Designing a minibinder against tellurite resistance protein TerB

The target is TerB from Gammaproteobacteria, possibly one domain of it: MFLNLLPKKERQYFLNLARYAMGLNGECKSEELEIYHSFVHECDLHGYQAKTGNKPVAESIDALAAGEIGQRKAVMIELCGILLADSAICANERAFIDRLTEAFGLEAFEVRRIERWVAAMNDLVAEGYRMVEA

The starting binder has 85 residues: MSRRGLRALPMKVFRIGQRLPQVPDDEKVISSLINGLENAYSSVESYLRDNPDADEEDKQLARGLLKVIEAMLRRLRRRKRRLNQ

Predicted starting complex, target first:
């Protein structure tokens, strides 16, 4: 939704973090791959292979942290969308949000507001799908 | 597919749907989207088959997803046929 706020180079850094985030709770690889490919398409980076080792992840965080505040918040919103998909969060996922919060220079109340907004959006979209089934 | 996978899928399908008008008429891009949506469709079908005792809310979500994914696939397959003419 907000990835168009990112320049193309920053979208590569985002895709690295998105792919990394998808693995934090031990999700099935085939489901993760489908979700990752949808982000690659939205970023207009067809064929981009995410780099998810410790060094590329750290570099991606640092590069995105240098962006404007609106871009940093956009990245946080998008990553929270991945991490909060079913409104549950594991310890590894919480630690990752905390790492991003510190690196991006965001206040805790700002991040809690983002988390609430993401959860509400997920609920509204899911309800829409339930409504059209009935 | 897991319950978490099912719950992550609505937002992904919604985002794809919102961007369909801006998808370039490129066979590789359109084929990639078709393949991804077909895999999602199959995964949702498997969820319903493998979880007859799931909450009615989750089943309703799964059935709604199948309807919308099918409609998106029909549109994308039509576009792909045009590219191949």

The site on TerB mixes acidic residues, including Glu42, Glu78, Asp86, Glu93 and Glu133, with nonpolar surface from Ile35, Ile82, Met121, Val125 and Tyr129. The starting binder meets it mainly through helices 1 and 3. All structures and effects described here come from computation, not from experiment. Each design makes a few swaps in the binder, always starting from the best version so far, the current lead.

1. Would R4Y, E57Y and K67L together count as an affinity-maturing change? No, predicted affinity erodes sharply. In the starting binder, Arg4 forms salt bridges with target Glu27, Asp86 and Glu93, Glu57 lies against target Arg130, and Lys67 hydrogen-bonds to the backbone of target Val132. The variant cannot be placed reliably. Removing a positive charge from an acidic cluster is a plausible cause, though the swaps cannot be separated.

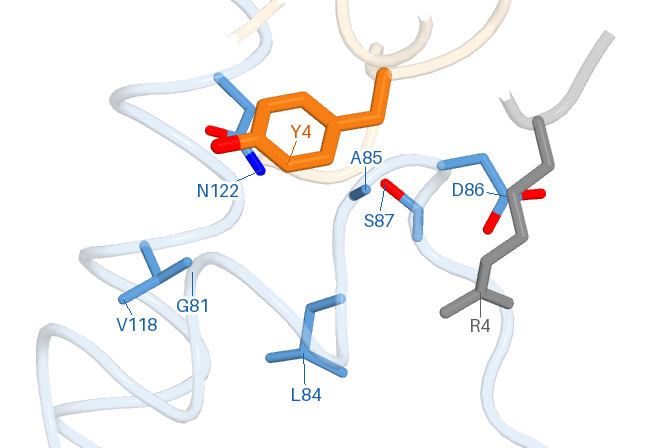
R4Y is laid onto the earlier pose near target Ala85 and Asp86, with the old side chain gray, the new one orange and target residues blue. Here and below, any dashes link polar atoms that lie close in one sampled model; the text counts only contacts that most of the models share.

2. Which way does affinity move with A8F, L61M and V68P? Steeply downward, by prediction. Binder Ala8 only grazes target Ala85, while Leu61 and Val68 rest on target Tyr129. No dependable arrangement emerges for the variant. Proline may disrupt helix 3, and a rigid ring may fit poorly at position 8.

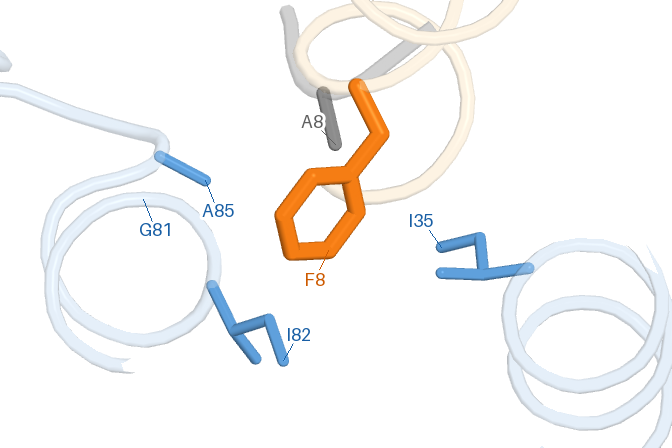
A8F is shown with target Ile35, Ile82 and Ala85.

3. Should A8R, V29I and Q60R be avoided? No, they boost predicted binding, and all are carried forward. Binder Arg8 now reaches target Ile35 and Ala85, while Ile29 stays peripheral. Where Gln60 hydrogen-bonded to target Glu133, Arg60 makes a salt bridge and also bonds to the backbone of target Arg130. The arginines' reach and charge probably help, even though binder Arg4 loses its bridge to target Glu27.

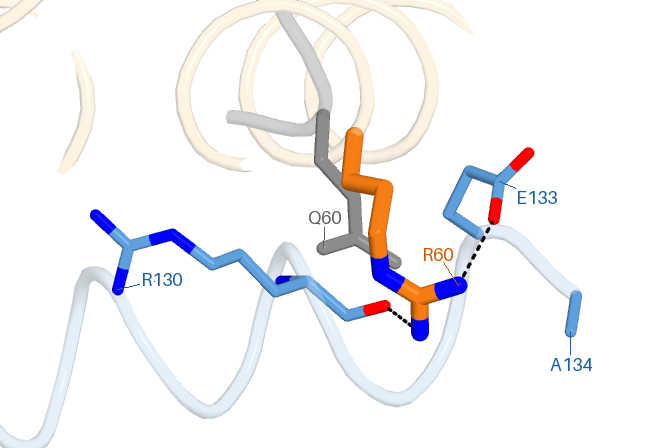
Q60R is shown with target Arg130, Glu133 and Ala134.

4. Do M11Q, I29L and G64Y make the binder stick better? No, modelled binding is far worse, with no trustworthy placement. Binder Met11 covers target Met121 and Val125, a greasy patch less suited to glutamine. Gly64 sits just off target Tyr129, Val132 and Glu133, where a tyrosine may find no room. Ile29 has little contact to lose.

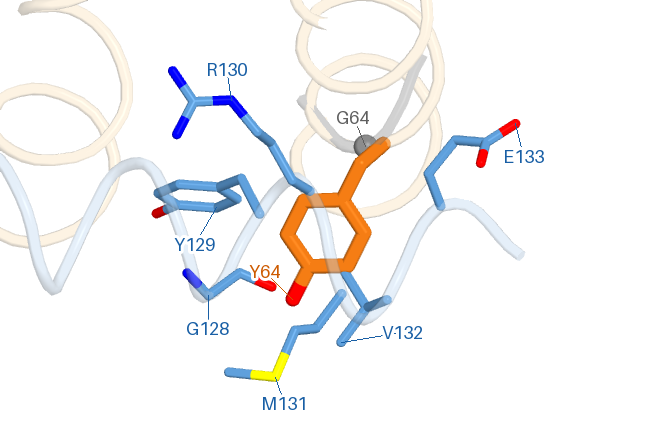
G64Y is laid onto the earlier pose beside target Tyr129, Val132 and Glu133.

5. Is the design with V23A, N39L and R60E better than the current lead, worse or the same? Worse, in the prediction. Binder Glu60 still touches target Arg130 but lacks arginine's backbone hydrogen bond and its bridge to target Glu133. Leu39 meets target Glu34 without asparagine's hydrogen bond, and position 23 has no lasting contact either way. The lost polar pairings probably explain the decline.

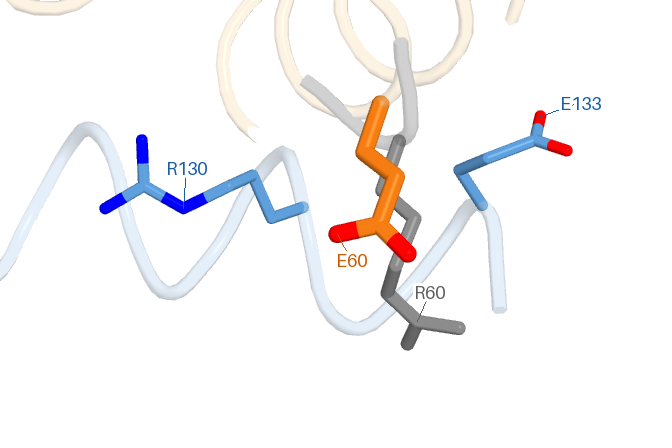
R60E is shown with target Arg130 and Glu133.

6. Would V13F with R60Y mature affinity? No, computed affinity falls a long way. Binder Val13 leans on target Tyr129, where phenylalanine could crowd, and tyrosine at 60 cannot supply the charge that pairs with target Glu133. Both ideas rest on the current lead's contacts, since the variant's position is uncertain.

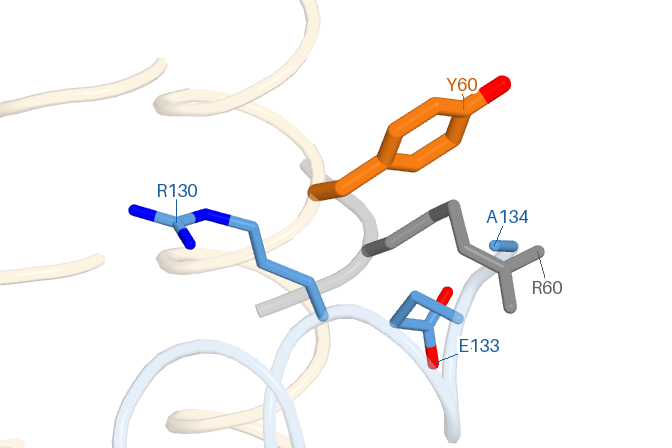
R60Y is shown with target Arg130, Glu133 and Ala134.

7. Where does affinity go with R60Q and G64R? Far downward, as modelled, and the binder finds no convincing seat. Returning to Gln60 gives up the salt bridge to target Glu133, and an arginine one turn along does not rescue it. As with tyrosine earlier, a large side chain replacing Gly64 may hold helix 3 away from the target.

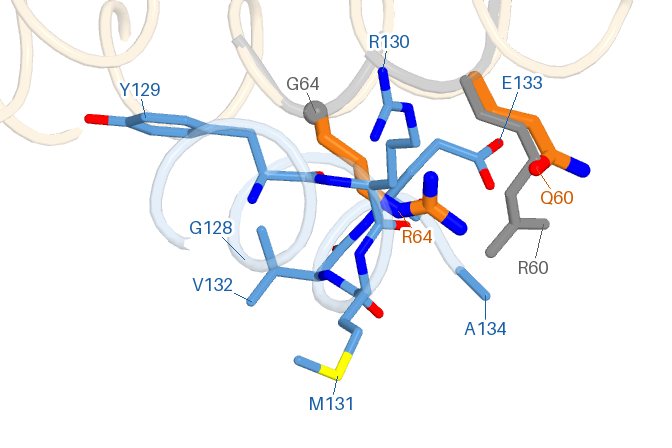
G64R and R60Q are laid onto the earlier pose near target Tyr129, Arg130 and Glu133.

8. Should we avoid R15W with R19K? Yes, predicted binding drops heavily. Binder Arg15 bridges target Glu42 and Glu78, whereas tryptophan keeps only the contact with target Met1. Lys19 touches target Glu42 much as Arg19 does. That makes the lost charge at 15 the likelier cause, although other helix 1 contacts also rearrange.

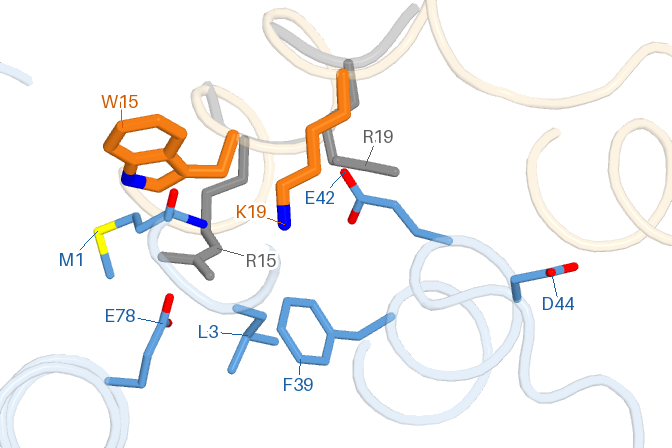
R15W and R19K are shown with target Met1, Glu42, Asp44 and Glu78.

9. What is your view: do I29T and R63Y tighten the binder's hold? No, binding is expected to weaken. Binder Thr29 makes fuller contact with target His41 than isoleucine does, and Tyr63 remains against target Glu133. Arginine's salt bridge to that glutamate is gone, however, and contact alone seems a poor substitute.

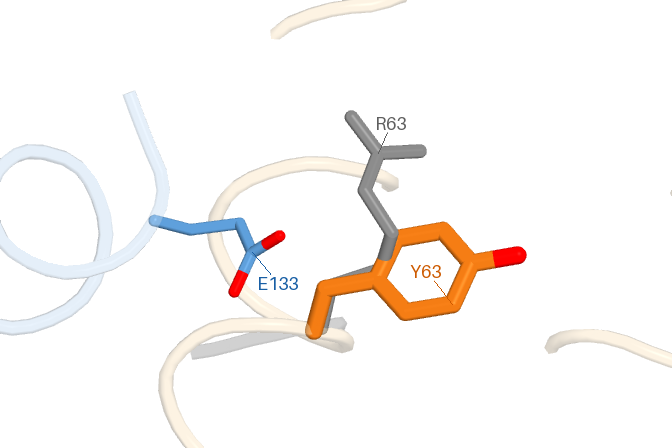
R63Y is shown with target Glu133.

10. Do P10G, K12A and E57S leave the design better, worse or the same? Far better, by prediction, and this becomes the current lead. Binder Gly10 trades proline's contacts with target Ala126 and Tyr129 for a backbone hydrogen bond to that tyrosine. Ala12 keeps target Ile35 but lets go of target Ser38. Ser57 hydrogen-bonds to target Arg130, giving up a salt bridge but removing a negative charge near target Glu127. Smaller side chains may let the binder settle more snugly: Arg4 and Arg7 gain bonds to the target backbone, and Arg7 bridges target Asp123. No single swap can take the credit.

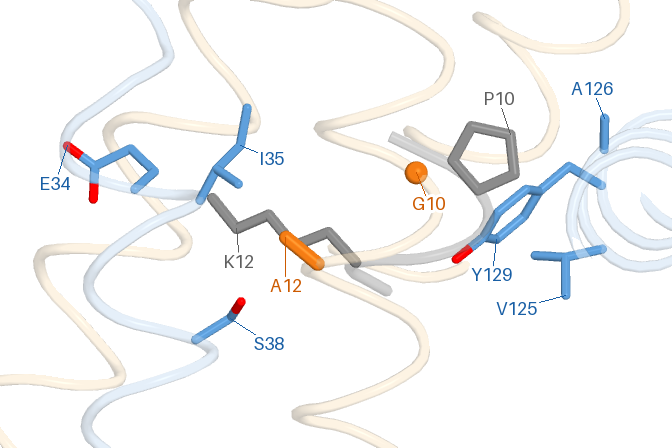
K12A and P10G are shown with target Ile35, Ser38, Ala126 and Tyr129.

11. Would you call L9I, R15I and L33M affinity-maturing? No, they severely erode predicted affinity. Binder Leu9 skims target Glu34 and Ile35, Arg15 bridges target Glu42 and Glu78, and Leu33 rests on target His41. None of their replacements holds a stable contact. Again an uncharged residue at 15 accompanies a large loss, suggesting that those glutamates need a positive partner.

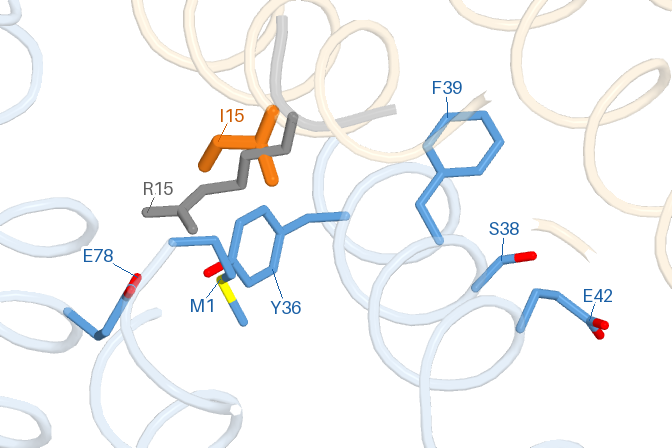
R15I is shown with target Phe39, Glu42 and Glu78.

12. In which direction do M1Q, L9I and R63N move affinity? Sharply downward, as computed. Binder Gln1 loses methionine's contact with target Glu31, Ile9 merely brushes that residue, and Asn63 touches target Glu133 without a salt bridge. The whole binder shifts, and its Arg4 and Arg7 lose bonds to the target backbone, so the damage appears to spread beyond the swapped positions.

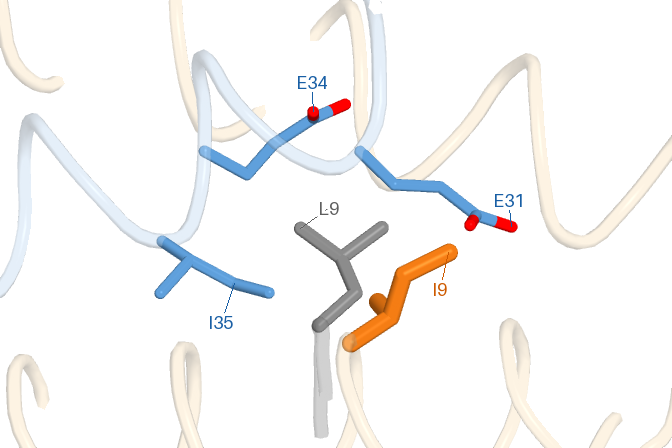
L9I is shown with target Glu31, Glu34 and Ile35.

13. Is the combination of M11Y, R60E and K67W one to avoid? Yes, modelled binding drops greatly. Binder Met11 contacts target Met121, Asn122 and Val125, but tyrosine keeps only the valine. Glu60 puts a like charge beside target Glu133 in place of a salt bridge. Trp67 lies on target Val132, without lysine's bond to the backbone of target Glu133. Each could contribute.

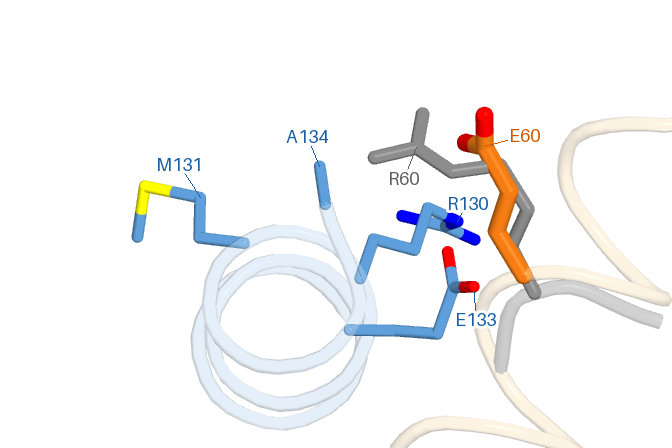
R60E is shown with target Arg130, Met131, Glu133 and Ala134.

14. Does the binder stick better with R8A, R19P and R60D? No, it is predicted to bind far worse. By now binder Arg8 bonds to the backbones of target Met22 and Ile82 and bridges target Glu93, all beyond alanine's reach. Pro19 loses arginine's contacts with target His41, Glu42 and Asp44, and Asp60 loses the bridge to target Glu133. Removing so much positive charge probably suits this acidic site badly.

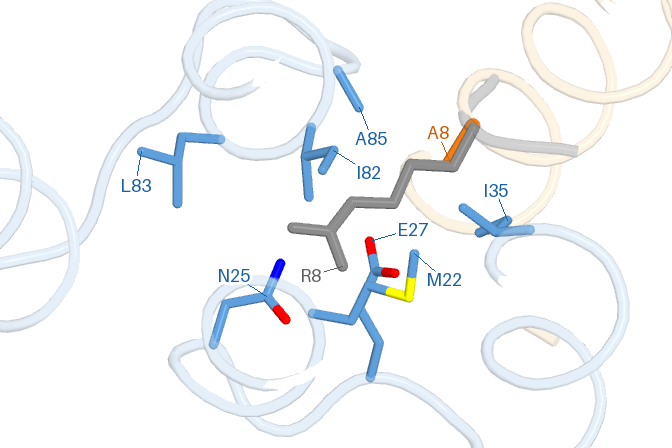
R8A is shown with target Met22, Ile35, Ile82 and Ala85.

15. How does G36T with M72A compare with the current lead? It is predicted to bind better, and both swaps are kept. Binder Gly36 hardly reaches target Glu34, whereas threonine settles against it and may also steady helix 2. Position 72 makes no lasting contact before or after, so the contacts cannot explain any part it plays.

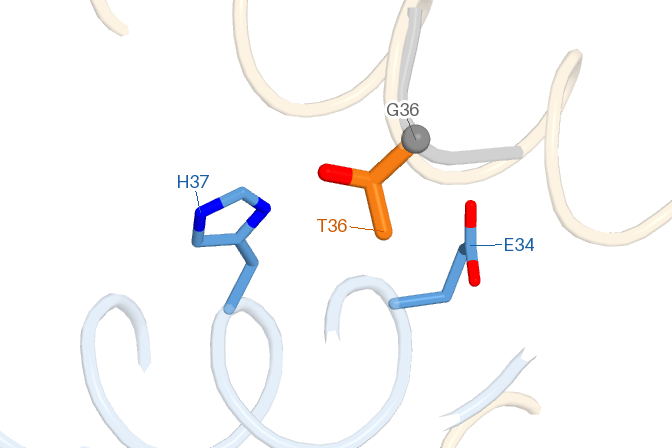
G36T is shown with target Glu34 and His37.

16. Do A12F and S57D amount to affinity maturation? No, expected affinity declines. Binder Phe12 adds target Ser38 and Phe39 to alanine's contact with target Ile35, while Asp57 loses serine's hydrogen bond to target Arg130. Binder Arg7 and Arg8 also give up contacts. The added bulk may gain surface locally while unseating those arginines.

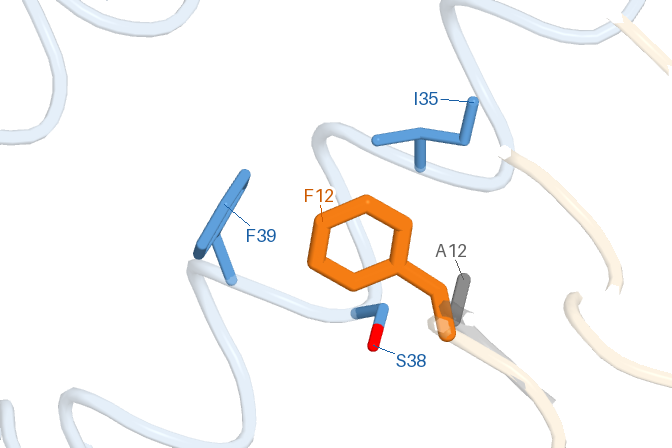
A12F is shown with target Ile35, Ser38 and Phe39.

17. Which way does affinity move with R3K, R4K and K67R? Hardly anywhere, by prediction, so the current lead stands. Binder Lys4 reproduces arginine's bridges to target Asp86 and Glu93 and its bonds to the target backbone. Position 3 stays marginal, and Arg67 loses lysine's bond to the backbone of target Glu133. At position 4, either positive side chain appears to serve.

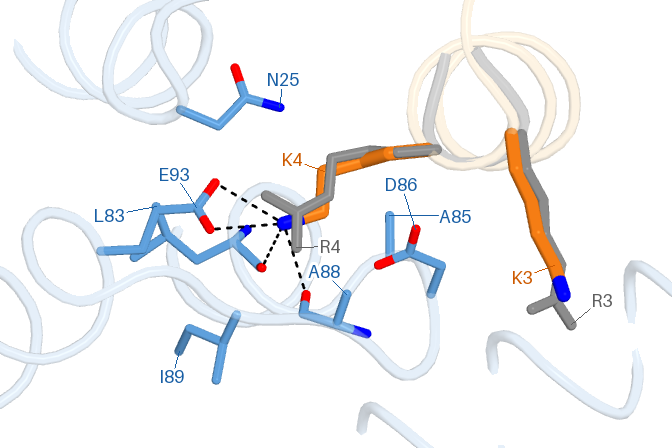
R4K and R3K are shown with target Leu83, Asp86, Ala88 and Glu93.

18. Should S2N, F14L and N39K be avoided? Not necessarily; they are about neutral for predicted binding, though not carried forward. Binder Leu14 keeps phenylalanine's contact with target Val125 and the backbone hydrogen bond to target Tyr129, so the ring seems dispensable. Lys39 meets target Glu34 as asparagine does, and Asn2 only skims the target.

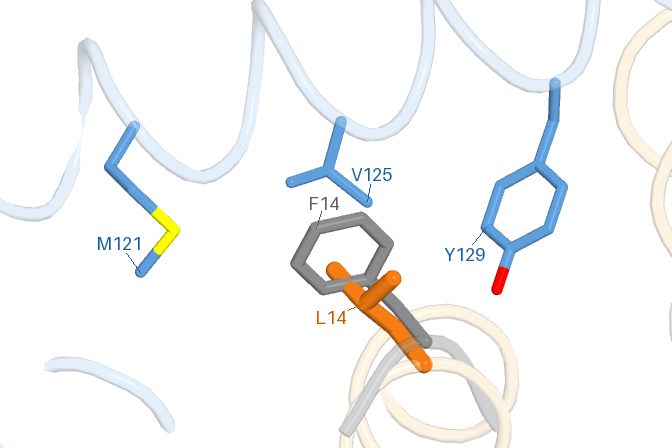
F14L is shown with target Met121, Val125 and Tyr129.

19. Do R8Q, L65F and K67L help the binder hold on? No, computed binding is much worse. Binder Gln8 retains the bond to the backbone of target Ile82, but loses the one to target Met22 and the bridge to target Glu93. Phe65 rests on target Tyr129 as leucine does, while Leu67 forfeits lysine's hydrogen bond. Design 17 tolerates losing that bond, which points tentatively to position 8.

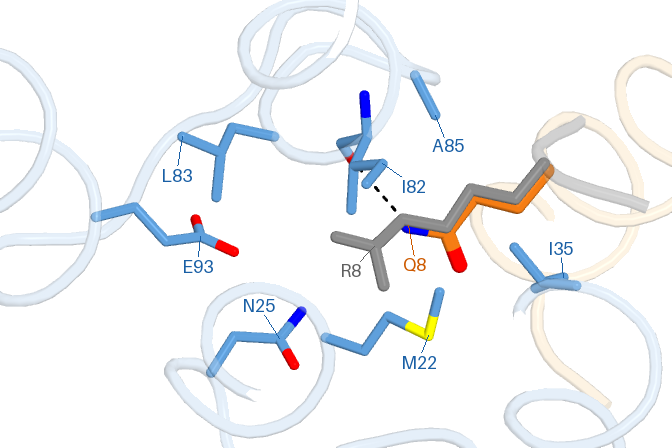
R8Q is shown with target Met22, Ile82 and Glu93.

The best overall is design 15, which is predicted to bind far better than the start, with a confidently modelled interface. It carries A8R, P10G, K12A, V29I, G36T, E57S, Q60R and M72A.

Its sequence is: MSRRGLRRLGMAVFRIGQRLPQVPDDEKIISSLINTLENAYSSVESYLRDNPDADESDKRLARGLLKVIEAALRRLRRRKRRLNQ

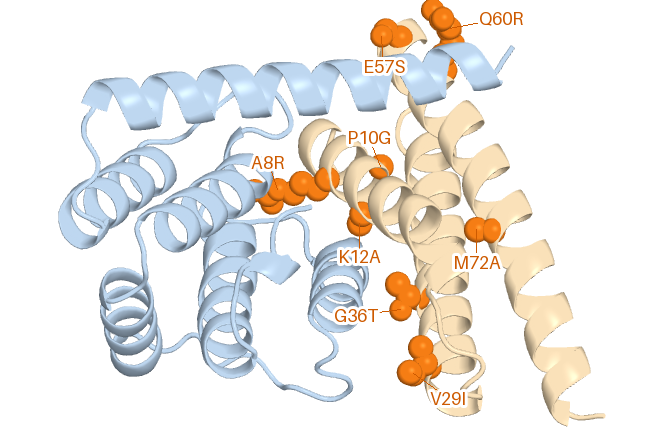
The final complex is shown with the target pale blue, the binder pale orange and the side chains that differ from the start as orange spheres.

So what does TerB want from a binder? The predictions favor positive side chains facing its acidic groups. On helix 1, that means arginine or lysine at 4 for target Asp86 and Glu93, Arg7 for target Asp123, Arg8 for target Glu93 and nearby backbone, and Arg15 for target Glu42 and Glu78. On helix 3, it means Arg60 and Arg63 beside target Glu133.

Between these charges, the predictions favor nonpolar contact: Met11 and phenylalanine or leucine at 14 over target Val125, and Leu61, Leu65 and Val68 around target Tyr129. They also favor small residues at binder positions 10, 12, 57 and 64, and threonine at 36. They argue against neutralizing or reversing the key positive charges, adding bulk at 12 or 64, and introducing proline at 19 or 68. Because the swaps always come in groups, each of these preferences remains an inference.